Interviewer: The target is 5-carboxymethyl-2-hydroxymuconate isomerase from an unclassified Flavobacterium, possibly just one domain of it: MPHFVIDCSENVIRLKSADDIMQEVFNAALSTELFIPSEIKVRINPFSYYNNGNSLNDFIHVFGYILEGRDTDQKAQLSKAIVSKLNATLPEVPVISINIKDFEKASYCNKTMV

The starting binder is an antibody Fv, its heavy chain (HC) and light chain (LC) each numbered sequentially: VH: QVQLQESGPGLVKPSETLSLTCTVSGGSDSSDILYLGWIRQPPGKGLEWIGSINEFGFTSYNPSLKSRVTISVDTSKNQFSLKMNSMTAADTAVYYCARREIRVRFLPRGMIYVMKEYWGQGTLVTVSS VL: QSALTQPPSVSGAPGQRVAISCTGSSAITFGDGYVHWYQQLPRTAPKLLIYGDSNRASGVPDRFSGSQSGTSASLVITGLQPEDEADYFCQSYDQSQLSYVFGTGTKVTVL

Backbone model:
Amino acid sequence: MPHFVIDCSENVIRLKSADDIMQEVFNAALSTELFIPSEIKVRINPFSYYNNGNSLNDFIHVFGYILEGRDTDQKAQLSKAIVSKLNATLPEVPVISINIKDFEKASYCNKTMV
Amino acid sequence: QVQLQESGPGLVKPSETLSLTCTVSGGSDSSDILYLGWIRQPPGKGLEWIGSINEFGFTSYNPSLKSRVTISVDTSKNQFSLKMNSMTAADTAVYYCARREIRVRFLPRGMIYVMKEYWGQGTLVTVSS
Amino acid sequence: QSALTQPPSVSGAPGQRVAISCTGSSAITFGDGYVHWYQQLPRTAPKLLIYGDSNRASGVPDRFSGSQSGTSASLVITGLQPEDEADYFCQSYDQSQLSYVFGTGTKVTVL
Repeated sequence: MPHFVIDCSENVIRLKSADDIMQEVFNAALSTELFIPSEIKVRINPFSYYNNGNSLNDFIHVFGYILEGRDTDQKAQLSKAIVSKLNATLPEVPVISINIKDFEKASYCNKTMV
Repeated sequence: QVQLQESGPGLVKPSETLSLTCTVSGGSDSSDILYLGWIRQPPGKGLEWIGSINEFGFTSYNPSLKSRVTISVDTSKNQFSLKMNSMTAADTAVYYCARREIRVRFLPRGMIYVMKEYWGQGTLVTVSS
Repeated sequence: QSALTQPPSVSGAPGQRVAISCTGSSAITFGDGYVHWYQQLPRTAPKLLIYGDSNRASGVPDRFSGSQSGTSASLVITGLQPEDEADYFCQSYDQSQLSYVFGTGTKVTVL
């Protein structure tokens, strides 16, 4: 069950609506064919307070949490697809980044498993 | 109307490389997701997905064929291509190209999911010495 | 290569109902995945019939319907007509192989 958590400066959601930003991340993740549509979870956190290494420039960072089993090339494709979509949508945002972390299948649990 | 047409040789010798091109013509669409794919069907048998390439240029391949398949796109010519190395008699099939367009919008209680798919007429490729 | 299992053939008289099952192997379940259905008339390319389990493609009559129950999917044709005589294939995504898989195919015969 992939989760994409979008952290951004508050101004970013004034440049493009939160719904549109989440939709772009959803579509980019779906386009990789690594996930089915119903699995993909996306949410956004706008921050009023932040510091980008002695800068208050706008930023977007996506935390991608995915179930283990994809290889490095597949995760790299996912990262590039999401950042490319966000950059095309919000070219004026100078800092756009993503990381992908696996979570262990053995320690994962959801409501249907209990 | 979106139209697809396969082109390439109908006869390939064993061990040689198959090279097919699919030309896409017709109107553009503002789909959210685009896949360009290849499918084959041996005479009198079922369908086998070969692979696809998305609008970002990333490829996905059938694991049983991955080691000898390359799909690429040439956007300047509205074309995408299939190369398959080391052809054998078992690779004799009708080869289809296809375009899959998906529009996705999520809603508070679900999502809109609309898919359109366009296929070429197919081209028979025979592998014979 | 994994395949989705379909009956090799089904038949019905005009006006009758036929159903085509599509089941994964023990390693493949549909779950939250989508199942698509294709109709292939003789000597033609396959045509998308049903997508996303139950949505009819453009121009497909409402006598065609699809459903999915997690371990199997079904295509139902009601009011069977002579032009429905064709091969029908299901397709789903095998997430363990990161690959699309077609069903084995079902020939529908109109008696």

Where is the site?

Designer: It spans helical stretches around target Q23 to S31 and Q74 to K85, and the loop from E33 to I36. Every structure and binding effect here is computed rather than measured.

Interviewer: Would you expect HC F58->L, HC V104->F and LC Y34->F to loosen the binder's hold?

Designer: No, the predicted hold is about the same, so the start remains the incumbent, our best so far. In CDR-H2, the smaller HC L58 keeps target Q77 but loses K80 and A81. HC F104 in CDR-H3 adds target P37, and LC F34 in CDR-L1 adds I36. With contacts to target L34 also lost, gains and losses may cancel.

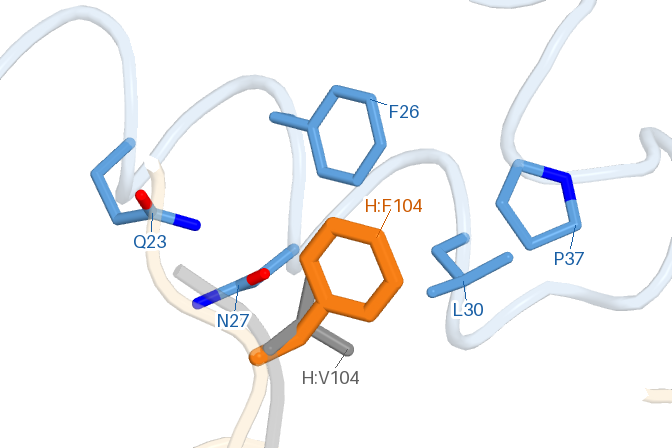
HC V104->F beside target F26 and P37, with the old side chain gray, the new one orange and target residues blue. Dashes in these pictures mark polar contacts in a single prediction; the text goes by what most predictions agree on, which may be fewer bonds.

Interviewer: Is the mutant with HC V104->L, HC F106->L and LC L98->A predicted to bind worse than the incumbent?

Designer: No, they are computed to be comparable, and the start stays. Both HC positions keep their backbone hydrogen bonds to target Q23, which need no particular side chain. HC L106 gives up packing against target M22, Q23 and F26, and LC A98 in CDR-L3 no longer reaches L34. New links may compensate: HC L104 bonds to target N27, and HC R105 forms a salt bridge with D20.

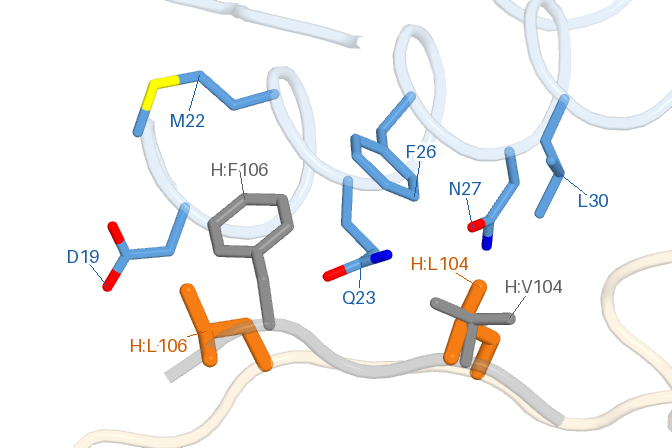
HC V104->L and F106->L near target M22, Q23, F26 and N27.

Interviewer: Does HC F56->W reduce predicted binding?

Designer: Yes, modelled binding drops, and the swap is discarded. HC F56 in CDR-H2 rests against the small target helix residues A81 and S84. Tryptophan may be too bulky there, but the mutant cannot be placed reliably, so that is conjecture.

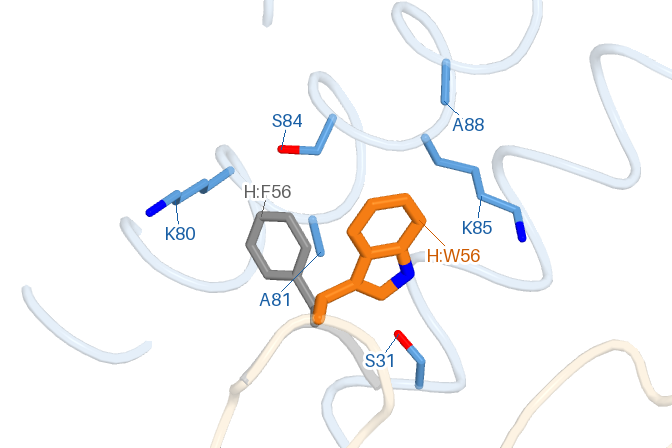
HC F56->W near target A81, S84 and K85.

Interviewer: How does the mutant with HC S30->P, HC F106->V and LC Q95->Y compare in predicted affinity?

Designer: It is predicted to outperform the start and becomes the incumbent. In CDR-L3, LC Y95 trades a hydrogen bond to the target backbone for packing against L34, F35 and I36, a greasy stretch that plausibly suits a ring. In CDR-H1, HC P30 gains a backbone bond to target K85, while the smaller HC V106 retains the Q23 bond and F26 contact. HC R105 also pairs with target D20, and LC D32 bonds to S38. No swap can take sole credit.

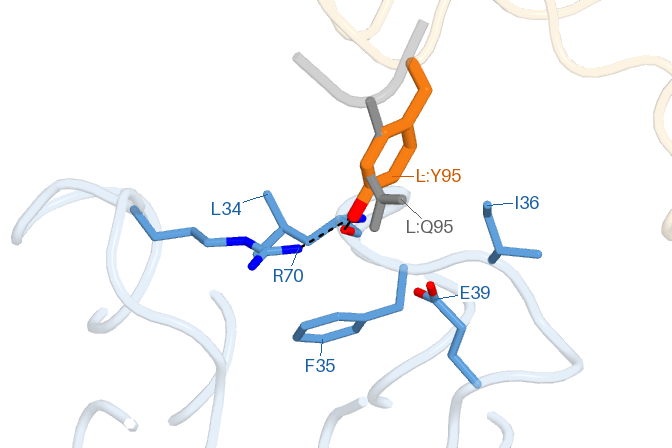
LC Q95->Y beside target L34, F35 and I36.

Interviewer: If LC D32->E, Y93->G and L98->M were made, would predicted binding suffer?

Designer: Yes, it is expected to suffer, so the incumbent stays. LC Y93 in CDR-L3 lies against target E33 and bonds to its backbone; glycine does neither. In CDR-L1, the longer LC E32 loses the bond to target S38 and only grazes I36. LC M98 settles against target L34 and Q74, apparently too little to compensate.

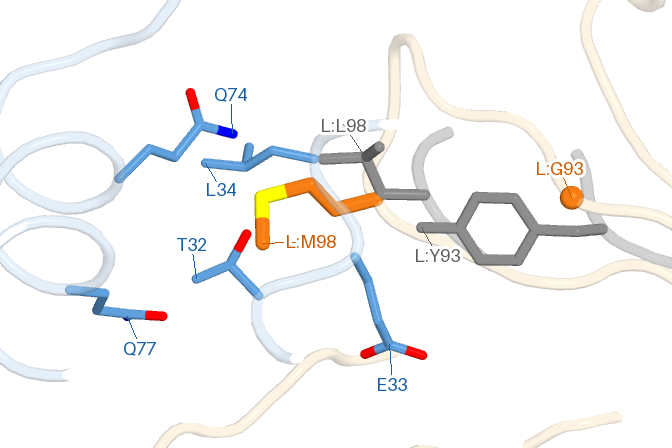
LC L98->M and Y93->G near target E33, L34 and Q74.

Interviewer: Would you expect HC F56->A, HC R105->V and LC L98->A to loosen the hold?

Designer: Yes, the predicted hold loosens, and none is kept. There is no dependable structure, but alanine lacks the ring that HC F56 lays over target A81, S84 and K85, and valine cannot replace the salt bridge from HC R105 to target D20. Either loss could matter.

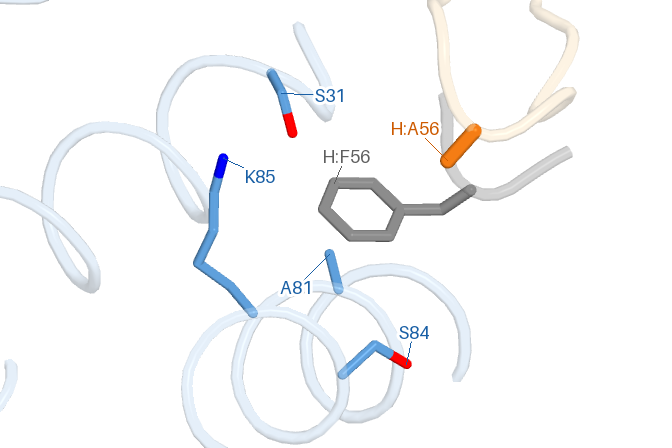
HC F56->A near target A81, S84 and K85.

Interviewer: Is the mutant with HC N54->Y, HC F58->L and LC Y93->D a worse predicted binder?

Designer: Yes, it is computed to be worse and is set aside. LC D93 puts a negative charge beside target E33, suggesting repulsion where tyrosine offers a hydrogen bond. In CDR-H2, HC Y54 exchanges a bond to the backbone of target S31 for one to Q77. HC L58 picks up target A81, but HC F56 loses it.

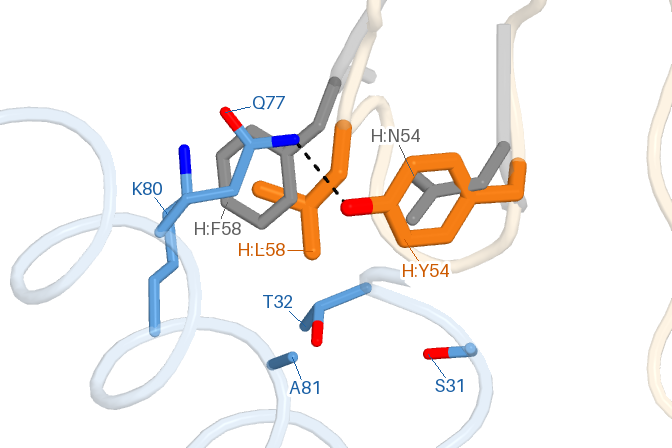
HC F58->L and N54->Y near target S31, Q77 and A81.

Interviewer: Do HC I33->V, Y35->H and R105->W reduce predicted binding?

Designer: Yes, modelled binding falls, so the incumbent stands. In CDR-H1, HC V33 still meets target N27, L30 and S31, and HC H35 preserves the contacts with S31 and E33. The clearest change is that HC W105 forfeits the salt bridge to target D20 and merely brushes Q23. That is a likely cause, though not an isolated one.

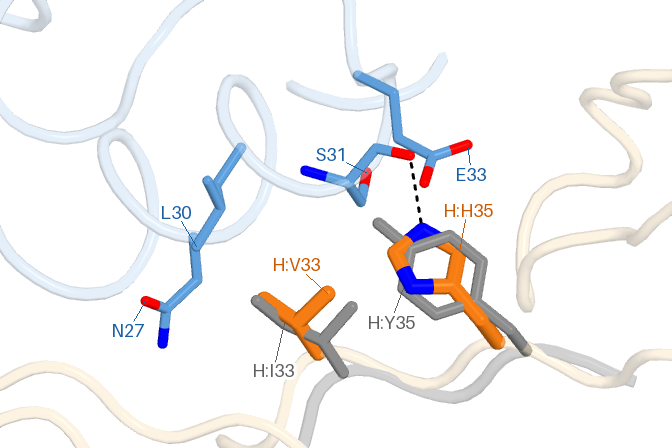
HC I33->V and Y35->H beside target N27, L30, S31 and E33.

Interviewer: How does HC E55->Q compare with the incumbent in predicted affinity?

Designer: It comes out ahead in the prediction and is carried forward. HC E55 in CDR-H2 has a salt bridge to target K85, whereas neutral glutamine makes no lasting contact. Elsewhere, HC V104 gains target L30 and LC Y34 loses P37. These contacts do not readily explain the improvement.

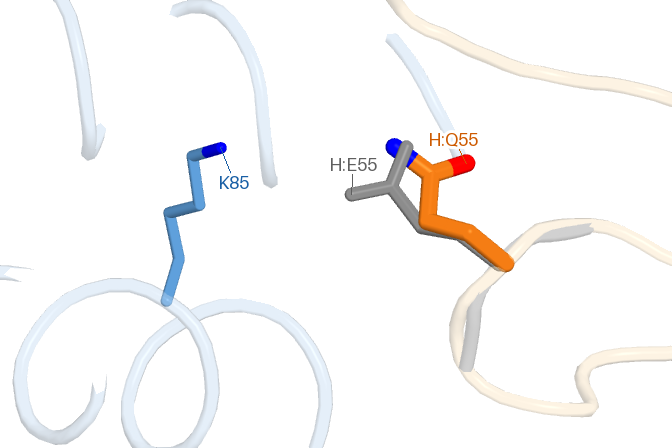
HC E55->Q near target K85.

Interviewer: If HC F58->I, LC Y34->N and LC S54->T were made, would predicted binding suffer?

Designer: No, it is expected to improve, making this the new incumbent. HC I58 keeps target Q77 but lets go of T32, while nearby HC F56 gains A28. Perhaps the smaller neighbour lets that ring settle. Neither LC position, in CDR-L1 and CDR-L2 respectively, touches the target consistently before or after, but indirect effects remain possible.

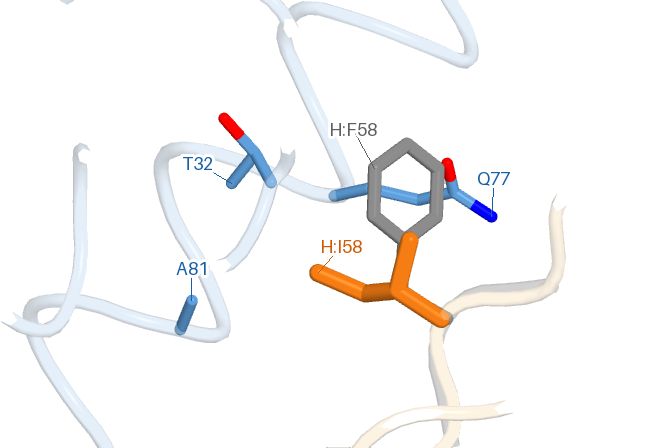
HC F58->I near target T32, Q77 and A81.

Interviewer: Would you expect HC I33->V, HC F56->E and LC Y95->L to loosen the hold?

Designer: Yes, the computed hold loosens, and the swaps are dropped. HC F56 covers target A28, S31, A81, S84 and K85, while glutamate holds on to none of them, plausibly because a charge prefers water. LC L95 leaves target F35 and I36 for E39. HC V33 keeps the same partners as isoleucine.

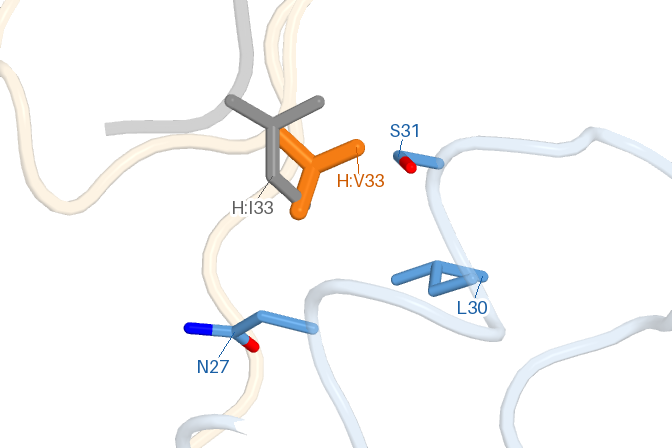
HC I33->V beside target N27, L30 and S31.

Interviewer: Is the HC Y35->L mutant predicted to bind worse than the incumbent?

Designer: Yes, far worse in the prediction, so tyrosine stays. HC Y35 bonds to the backbone of target S31 and lies against S31 and E33. Leucine has no polar group and keeps only E33. HC N54 also loses a bond to target S31, and HC F56 loses A28, suggesting that the tyrosine helps organize its surroundings.

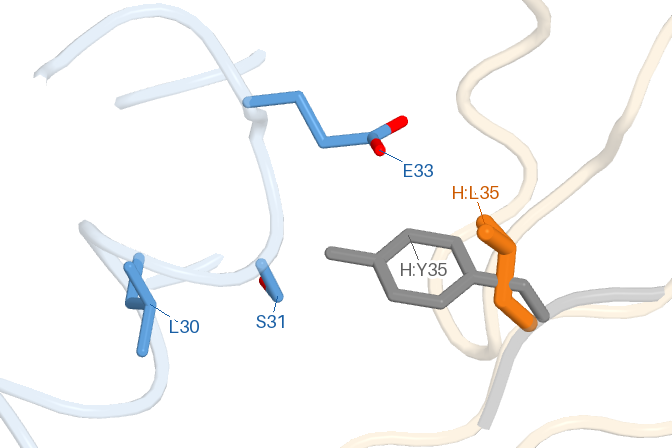
HC Y35->L beside target L30, S31 and E33.

Interviewer: Do HC F56->N, HC V104->I and LC Y95->F reduce predicted binding?

Designer: Yes, modelled binding falls sharply, and the incumbent stays. No trustworthy structure shows the new contacts. HC V104, beside target F26, and LC Y95, beside F35 and I36, receive conservative swaps, so I suspect the loss of the HC F56 ring most.

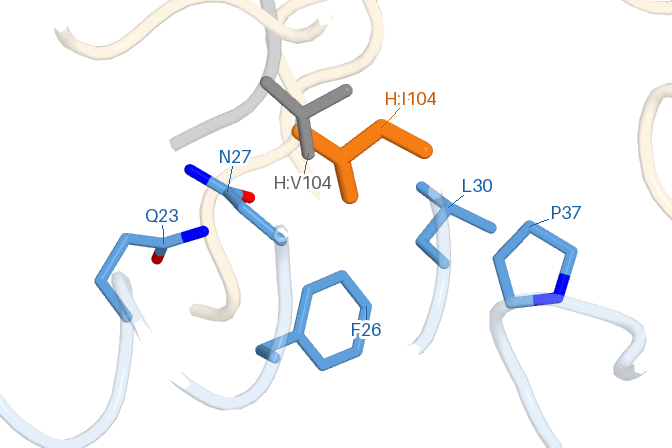
HC V104->I near target Q23, F26 and L30.

Interviewer: How does the mutant with HC F56->N, V104->T and V106->I compare in predicted affinity?

Designer: It is predicted to fall far short and is not kept. HC N56 only skims target S31 and A81. HC T104 trades packing against target F26 for hydrogen bonds to Q23 and N27, while HC I106 picks up F26. Both backbone bonds to target Q23 survive. The new polar contacts apparently cannot repay the lost packing.

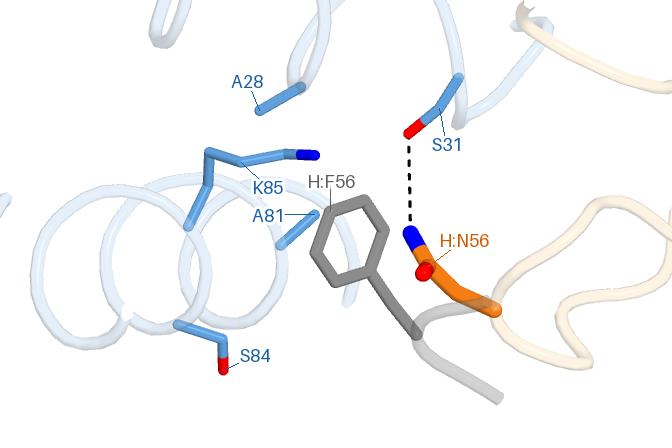
HC F56->N near target A28, S31, A81, S84 and K85.

Interviewer: Which design is best overall?

Designer: The one carrying HC S30->P, E55->Q, F58->I and F106->V with LC Y34->N, S54->T and Q95->Y. It is predicted to bind far better than the start, with moderate confidence in its interface. Its sequence is: VH: QVQLQESGPGLVKPSETLSLTCTVSGGSDPSDILYLGWIRQPPGKGLEWIGSINQFGITSYNPSLKSRVTISVDTSKNQFSLKMNSMTAADTAVYYCARREIRVRVLPRGMIYVMKEYWGQGTLVTVSS VL: QSALTQPPSVSGAPGQRVAISCTGSSAITFGDGNVHWYQQLPRTAPKLLIYGDTNRASGVPDRFSGSQSGTSASLVITGLQPEDEADYFCQSYDYSQLSYVFGTGTKVTVL

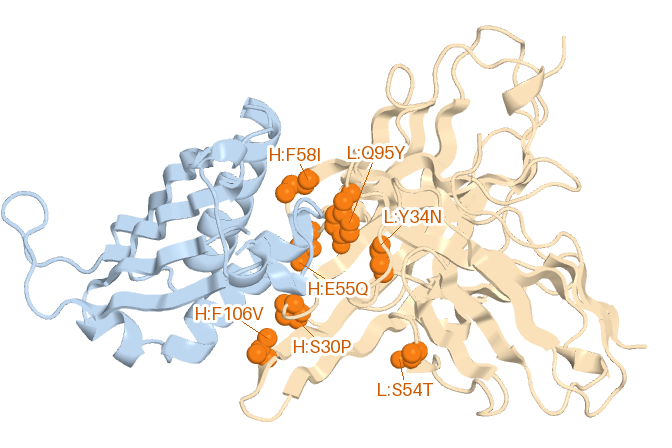
The final complex, with the target pale blue, the binder pale orange and side chains that differ from the start as orange spheres.

Interviewer: What does this target want from a binder?

Designer: The predictions favor phenylalanine at HC 56, across the small helix residues around target A81, and tyrosine at HC 35, bonding to the backbone of target S31. Single swaps support both, as well as glutamine over glutamate at HC 55.

Less directly, they favor tyrosine at LC 93 against target E33, which the unvaried LC Y100 also engages, tyrosine at LC 95 on target F35 and I36, and arginine at HC 105 opposite target D20. HC 104 and 106 hold target Q23 through their backbones and accept several hydrophobic side chains, as does HC 58 beside target Q77.

They argue against leucine at HC 35 and tryptophan at HC 56. Combined swaps also caution against small or polar residues at HC 56, an acid beside target E33, and removing the charge at HC 105.